The target is a polymer-forming cytoskeletal protein from Sphingomonadaceae.

Target sequence: MKLAGTYDCSLQTPLGVKTGSLVVNPSADGESFTGTLSNEMMGTVEIAHGTIDGDMLICSLDVTQPMRMTVTCEVIVDGDMLSGFVKAGMFGEMPLTGRRVS

Starting antibody Fv, numbered sequentially along each chain: VH: QVQLVQSGAEVKKPGASVKVSCKASGYIFTDHSINWMRQAPGQGLEWMGWIYPVPPETKYADKFQGRVTFTLDTSISTAYMELSRLRSDDTAVYYCARFDFVGDDPGDYWGQGTLVTVSS VL: DVVMTQSPLSLPVTLGQPASISCRSSQSFKGEELLLFLHWYLQKPGQSPQLLIYKLSERFSGVPDRFSGSGSGTDFTLKISRVEAEDVGVYYCMQDIMMRPTFGQGTKLEIK

Here is the predicted structure of the unmutated complex.
Amino acid sequence: MKLAGTYDCSLQTPLGVKTGSLVVNPSADGESFTGTLSNEMMGTVEIAHGTIDGDMLICSLDVTQPMRMTVTCEVIVDGDMLSGFVKAGMFGEMPLTGRRVS
Amino acid sequence: QVQLVQSGAEVKKPGASVKVSCKASGYIFTDHSINWMRQAPGQGLEWMGWIYPVPPETKYADKFQGRVTFTLDTSISTAYMELSRLRSDDTAVYYCARFDFVGDDPGDYWGQGTLVTVSS
Amino acid sequence: DVVMTQSPLSLPVTLGQPASISCRSSQSFKGEELLLFLHWYLQKPGQSPQLLIYKLSERFSGVPDRFSGSGSGTDFTLKISRVEAEDVGVYYCMQDIMMRPTFGQGTKLEIK
């Protein structure tokens, strides 16, 4: 499955660049995914449901650190490279990049 | 208190260029993209592209690639759109906007529009 | 690009009657996550566009509850349960998947 894997990611935030790990587990029909998002600050957050559309991955997450909010993640995978944005409402749009490591 | 204020109306001849400014206030300018749209008289809205400040990045709609340039001056929180080689069918109202549809407190902010008239 | 096609393009309505505007996308909005990128605007005469409905069905602040949005797949609908004089203007659907917005052609609502 070409989108499956673990990606080392960098997110450009107002508080500086934050790194983390994204695990993508596509469904059997390739139309959805589950996974995890991990970094040092928040630990591991489960992605209970995300949408796959071609090379695009989309999900929304309710996070509690550093504060409670909903964020939306939209990324495109091209080979081993991942790029897109995390949108956090009034806290802006944060560019996201990543690279498949497995 | 987010506000986008655009420069005034322009009259241009075919072949010239126009540069429209969009001054932002009430938010951290470098945290959000600025989108540009236009609307010809009696026509619908047309997205032209966006510019994101940091890291600097632009996206242009295919129709405008090669004729439009977006720039910023972050010291005065101002975005610019420059359209070159103007034609009469570039006559339109040009808008800047900041879109925010995420979460429970969305914000949707448009400039007042800038009429650009291209006539010989 | 995702093409958004509206119908009707002209919608004369009697005051107090319902109105319905359709928007069809060239690509299916798969799953609940993609539906969050479908929005509706109203442009009143002489004004900038203003947001009415975001994330398919959420009313923007100050929008009366006679406005509602719904849809799935490629088919989306804006409904006005009872049209009032202040509702005159041009309605646009808009999508912004991957920060590449596209608008429908617009539906001009008029009181007949």

All structures and binding effects here are computed rather than measured, so they may be mistaken.

## Heavy V102T

Does heavy V102T undermine what the starting antibody does well?

Prediction: Yes, it undermines binding. Heavy Val102 in CDR-H3 rests against target Lys87. Threonine swaps a methyl for a hydroxyl, probably a poorer match for the lysine's hydrocarbon stem. The starting design remains the parent sequence.

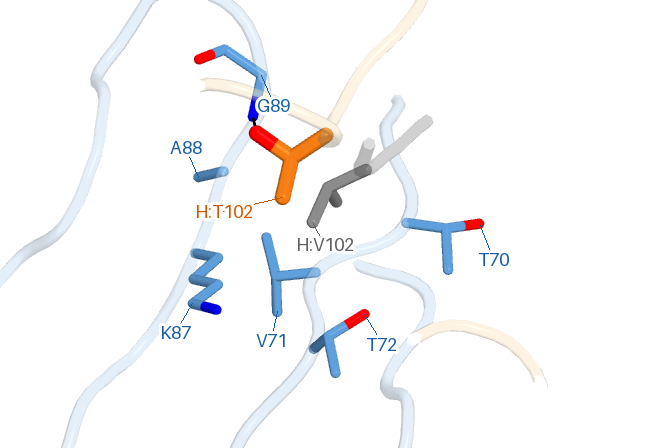
Heavy V102T, with the old side chain gray, the new one orange, and target residues including Lys87 and Gly89 blue. Here and below, any dashes link polar atoms that lie close in one sampled model; some don't hold up in repeat predictions, and the text doesn't count them.

## Heavy Y52N

Does the heavy Y52N mutant gain or lose affinity?

Prediction: It loses affinity. In CDR-H2, heavy Tyr52 lies against target Phe85, Glu93 and Pro95 and hydrogen-bonds to the Glu93 backbone. Asparagine is probably too small and polar to cover this patch.

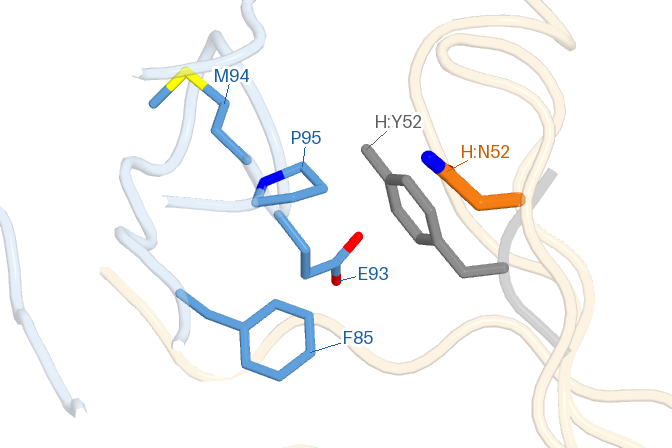
Heavy Y52N beside target Phe85, Glu93 and Pro95.

## Light F37S

Does the light F37S mutant hold the target more tightly?

Prediction: Seemingly not; its grip stays similar. Light Phe37 in CDR-L1 touches target Ile58 and Glu74. Those contacts do not explain why losing the ring is tolerated, and the mutant's placement is uncertain. The parent sequence keeps phenylalanine.

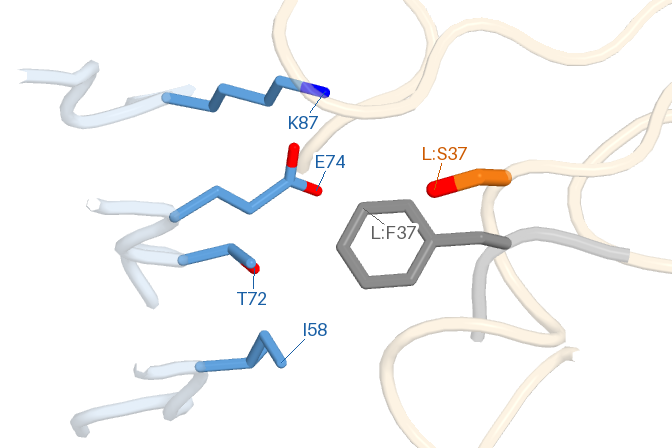
Light F37S near target Ile58 and Glu74.

## Light K30P

What is the expected effect of light K30P?

Prediction: It should diminish binding. Light Lys30 only grazes target Thr51, so the cost may come from proline constraining the CDR-L1 backbone.

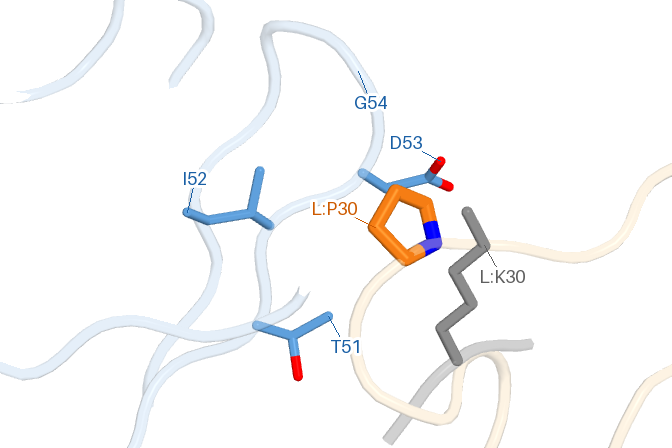
Light K30P overlaid on the parent's pose, near target Thr51 and Asp53.

## Light I97T

Does light I97T compromise recognition of the target?

Prediction: Yes, recognition suffers. Light Ile97 in CDR-L3 makes a hydrophobic contact with target Met56, which the smaller, more polar threonine probably covers less well.

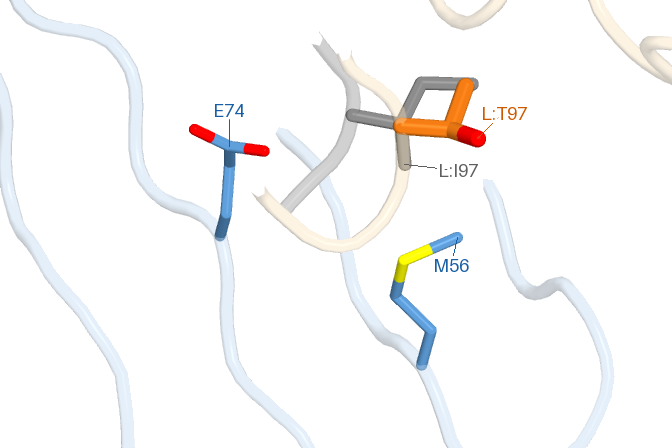
Light I97T overlaid on the parent's pose, beside target Met56 and Glu74.

## Heavy Y52F

Does heavy Y52F undermine the parent sequence's strengths?

Prediction: No, it builds on them. The ring still meets target Glu93 and Pro95, although the backbone hydrogen bond and the contact with target Phe85 disappear. Given the asparagine result, the ring seems to matter more than hydrogen bonding here. Heavy Y52F joins the parent sequence.

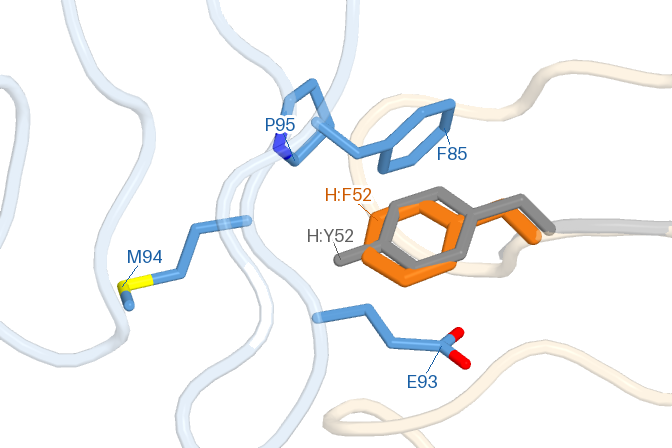
Heavy Y52F beside target Phe85, Glu93 and Pro95.

## Heavy V102D + light L34I

Does heavy V102D + light L34I raise or lower affinity?

Prediction: It lowers affinity sharply. Heavy Val102 now touches target Lys87 and Gly89, while light Leu34 in CDR-L1 meets target Thr51, Asp53 and Ile58. Burying aspartate may be costly even near a lysine, and isoleucine's branching may fit poorly. Either could be responsible.

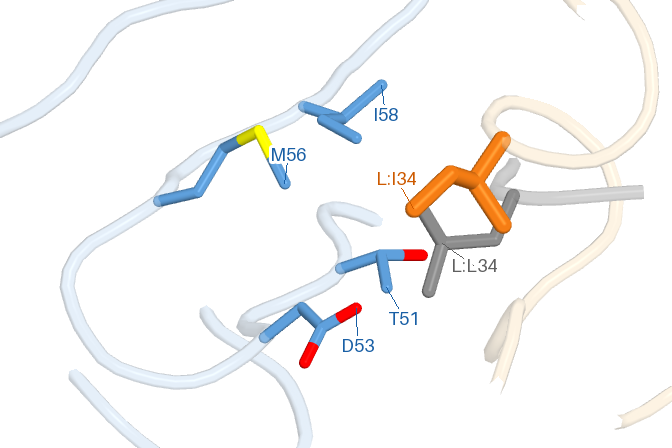
Light L34I among target Thr51, Asp53 and Ile58.

## Heavy P55F

Does heavy P55F tighten the antibody's hold?

Prediction: Seemingly not; its grip loosens greatly. Heavy Pro55 in CDR-H2 sits against target Gln12 in the current parent. Phenylalanine may crowd that spot or relax a turn that proline holds in shape.

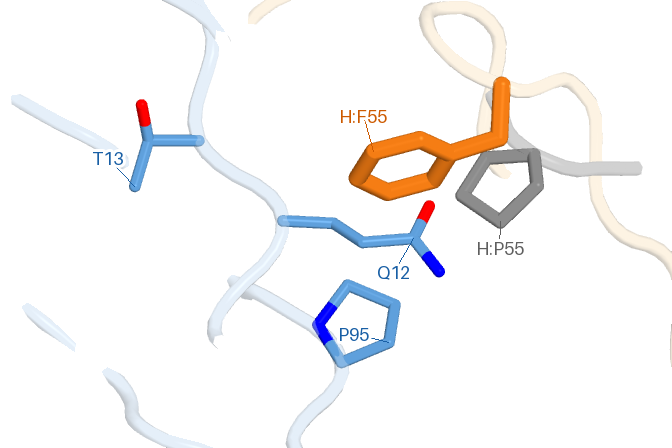
Heavy P55F near target Gln12 and Pro95.

## Heavy P55Y + light M99D

How should heavy P55Y + light M99D affect binding?

Prediction: It should weaken binding. Another large ring replaces the proline beside target Gln12. In CDR-L3, light Met99 contacts target Phe85, Lys87 and Glu93, so aspartate would sacrifice hydrophobic surface and might repel the glutamate. The two effects cannot be separated.

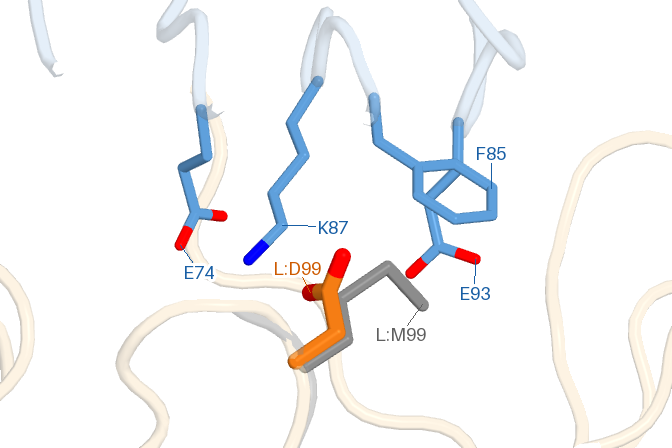
Light M99D overlaid on the parent's pose, near target Phe85, Lys87 and Glu93.

## Heavy F52Y + light F37Y

Does heavy F52Y + light F37Y impair recognition?

Prediction: Yes, recognition is impaired. Each ring gains a hydroxyl: heavy Phe52 beside target Glu93 and Pro95, and light Phe37 beside target Ile58 and Glu74. The heavy mutation reverses an earlier gain, which could explain the loss without any harm from light Tyr37.

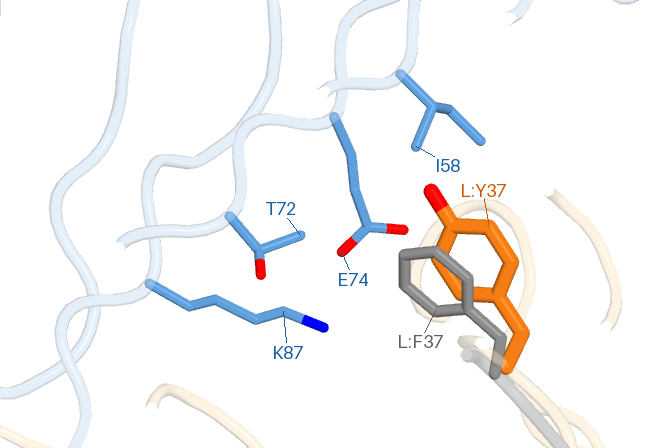
Light F37Y overlaid on the parent's pose, near target Ile58 and Glu74.

## Heavy D100T + light E33Y

Does heavy D100T + light E33Y undercut the parent sequence?

Prediction: Yes, severely. Heavy Asp100 in CDR-H3 touches target Gly89. Light Glu33 in CDR-L1 hydrogen-bonds to target His49 and Thr51 and nestles against Gly50, Ile58 and Cys59. Tyrosine may not fit that polar niche, though the heavy mutation could contribute too.

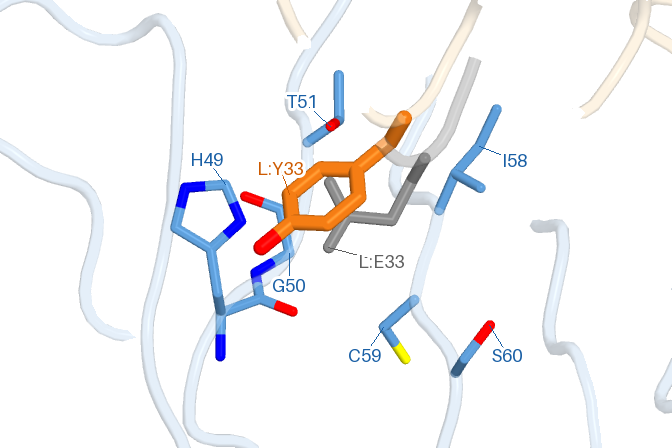
Light E33Y overlaid on the parent's pose, near target His49, Thr51 and Ile58.

## Heavy D31G + light E33T

Does the heavy D31G + light E33T mutant gain or lose affinity?

Prediction: It loses a great deal. Heavy Asp31 in CDR-H1 shares a backbone-to-backbone hydrogen bond with target Glu93. Glycine could keep that bond but may loosen the loop, while threonine may be too short to reach target His49 and Thr51 as light Glu33 does.

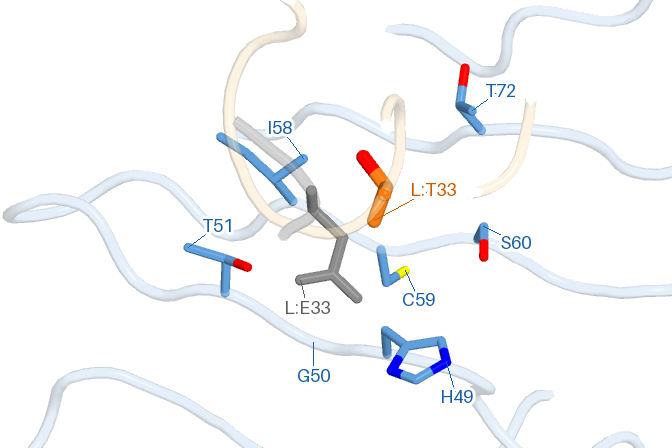
Light E33T near target His49, Thr51 and Ile58.

## Light M99R

Does the light M99R mutant grip the target more firmly?

Prediction: Seemingly yes, and by a wide margin. Arginine keeps methionine's contacts with target Phe85 and Lys87 and adds a salt bridge to Glu93. Its long stem and charged tip appear to suit this mixed surface. Heavy Phe52 also regains contact with target Phe85. Light M99R joins heavy Y52F in the parent sequence.

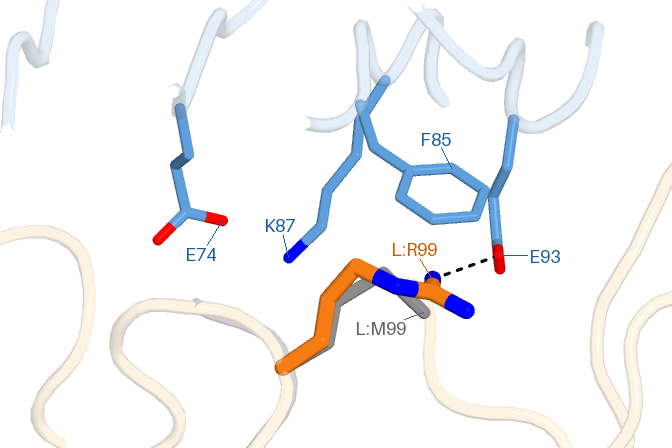
Light M99R beside target Phe85, Lys87 and Glu93.

## Heavy F99N + light R99P

What effect is expected from heavy F99N + light R99P?

Prediction: Binding should fall steeply. Proline cannot form light Arg99's salt bridge to target Glu93 and may distort CDR-L3. Heavy Phe99 only brushes that glutamate, but its ring might support CDR-H3, so both mutations could matter.

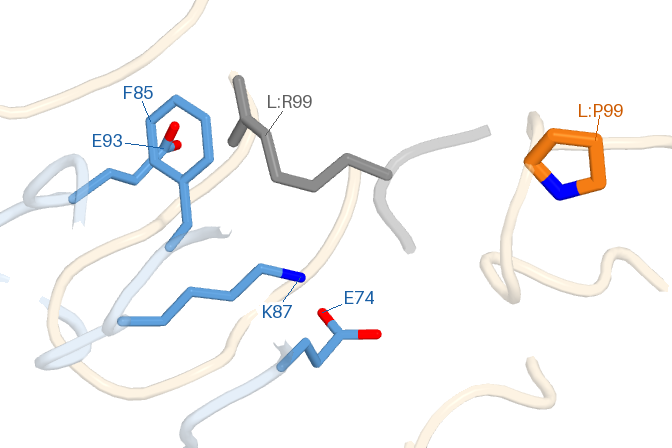
Light R99P overlaid on the parent's pose, near target Phe85, Lys87 and Glu93.

## Heavy V102Q + light F37N

Does heavy V102Q + light F37N compromise recognition?

Prediction: Yes, badly. Heavy Gln102 still touches target Lys87, and light Asn37 trades ring contacts with target Ile58, Thr72 and Glu74 for hydrogen bonds to Glu74 and Lys87. The antibody shifts, gaining further CDR-L1 contacts. However, heavy Asp31 and Ser33 lose hydrogen bonds to target Glu93, and heavy Phe52 leaves target Phe85. The losses apparently outweigh the new bonds.

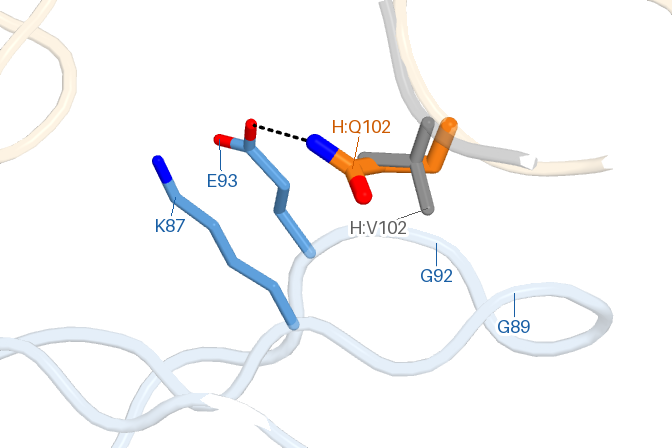
Heavy V102Q near target Lys87 and Gly89, with the parent overlaid on the mutant's pose.

## Heavy S33A

Does heavy S33A undermine what the parent sequence does well?

Prediction: Yes, considerably. Heavy Ser33 in CDR-H1 hydrogen-bonds to target Glu93. Alanine removes only the hydroxyl, suggesting that this small polar contact carries a lot of weight.

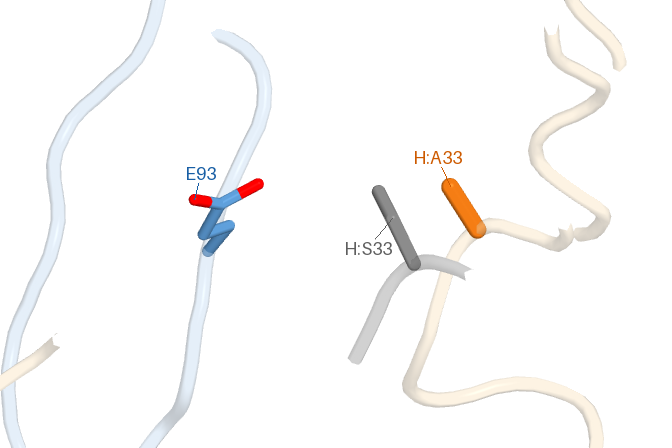
Heavy S33A beside target Glu93.

## Heavy H32F + heavy V54N

Does heavy H32F + heavy V54N raise or lower affinity?

Prediction: It raises affinity. In CDR-H1, heavy His32 touches target Gly92, whereas phenylalanine also reaches Met90 and Glu93. Elsewhere, light Glu32 meets target His49, and light Glu33 adds a hydrogen bond to the target Thr51 backbone. Heavy position 54 in CDR-H2 makes no lasting target contact before or after, so the new ring is the likelier contributor, though neither mutation is tested alone. Both are carried forward.

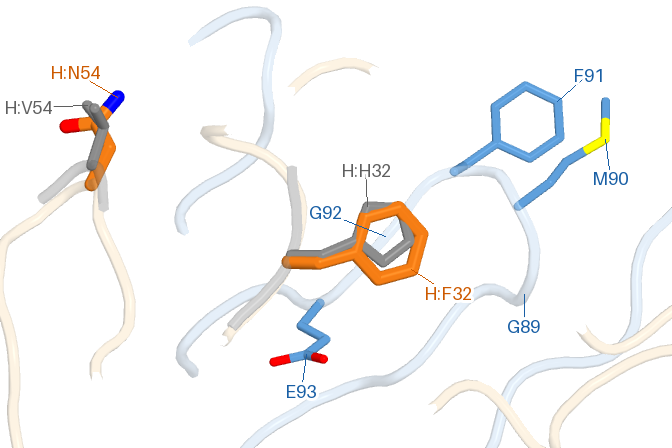
Heavy H32F + heavy V54N, with target Met90, Gly92 and Glu93.

## The resulting antibody

The best design overall carries heavy H32F + heavy Y52F + heavy V54N + light M99R. It is predicted to bind far better than the start, and its interface is modelled with confidence.

Final sequence: VH: QVQLVQSGAEVKKPGASVKVSCKASGYIFTDFSINWMRQAPGQGLEWMGWIFPNPPETKYADKFQGRVTFTLDTSISTAYMELSRLRSDDTAVYYCARFDFVGDDPGDYWGQGTLVTVSS VL: DVVMTQSPLSLPVTLGQPASISCRSSQSFKGEELLLFLHWYLQKPGQSPQLLIYKLSERFSGVPDRFSGSGSGTDFTLKISRVEAEDVGVYYCMQDIMRRPTFGQGTKLEIK

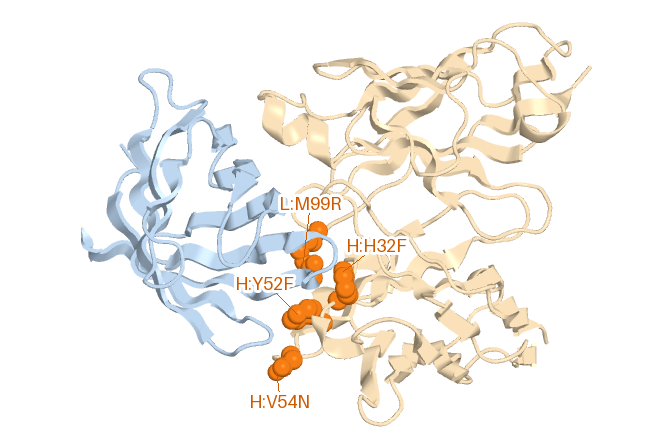
The whole final complex, with the target pale blue, the antibody pale orange and the side chains that differ from the start as orange spheres.

## What this target wants

The predictions favor surrounding target Glu93 with a serine hydroxyl at heavy 33, a backbone hydrogen bond from heavy 31 and an arginine at light 99. Nearby, they favor phenylalanine at heavy 52, against target Phe85 and Pro95, and probably at heavy 32, against target Met90 and Gly92.

Hydrophobic side chains also fare best at heavy 102, where valine meets target Lys87, and light 97, where isoleucine meets target Met56. Light Glu33 looks worth keeping for its bonds to target His49 and Thr51, although that evidence comes from paired mutations. Light 37 tolerates serine.

The predictions argue against polar replacements for heavy Val102 or light Ile97, large rings in place of heavy Pro55, proline at light 30, and new hydrogen bonds gained at the expense of those to target Glu93.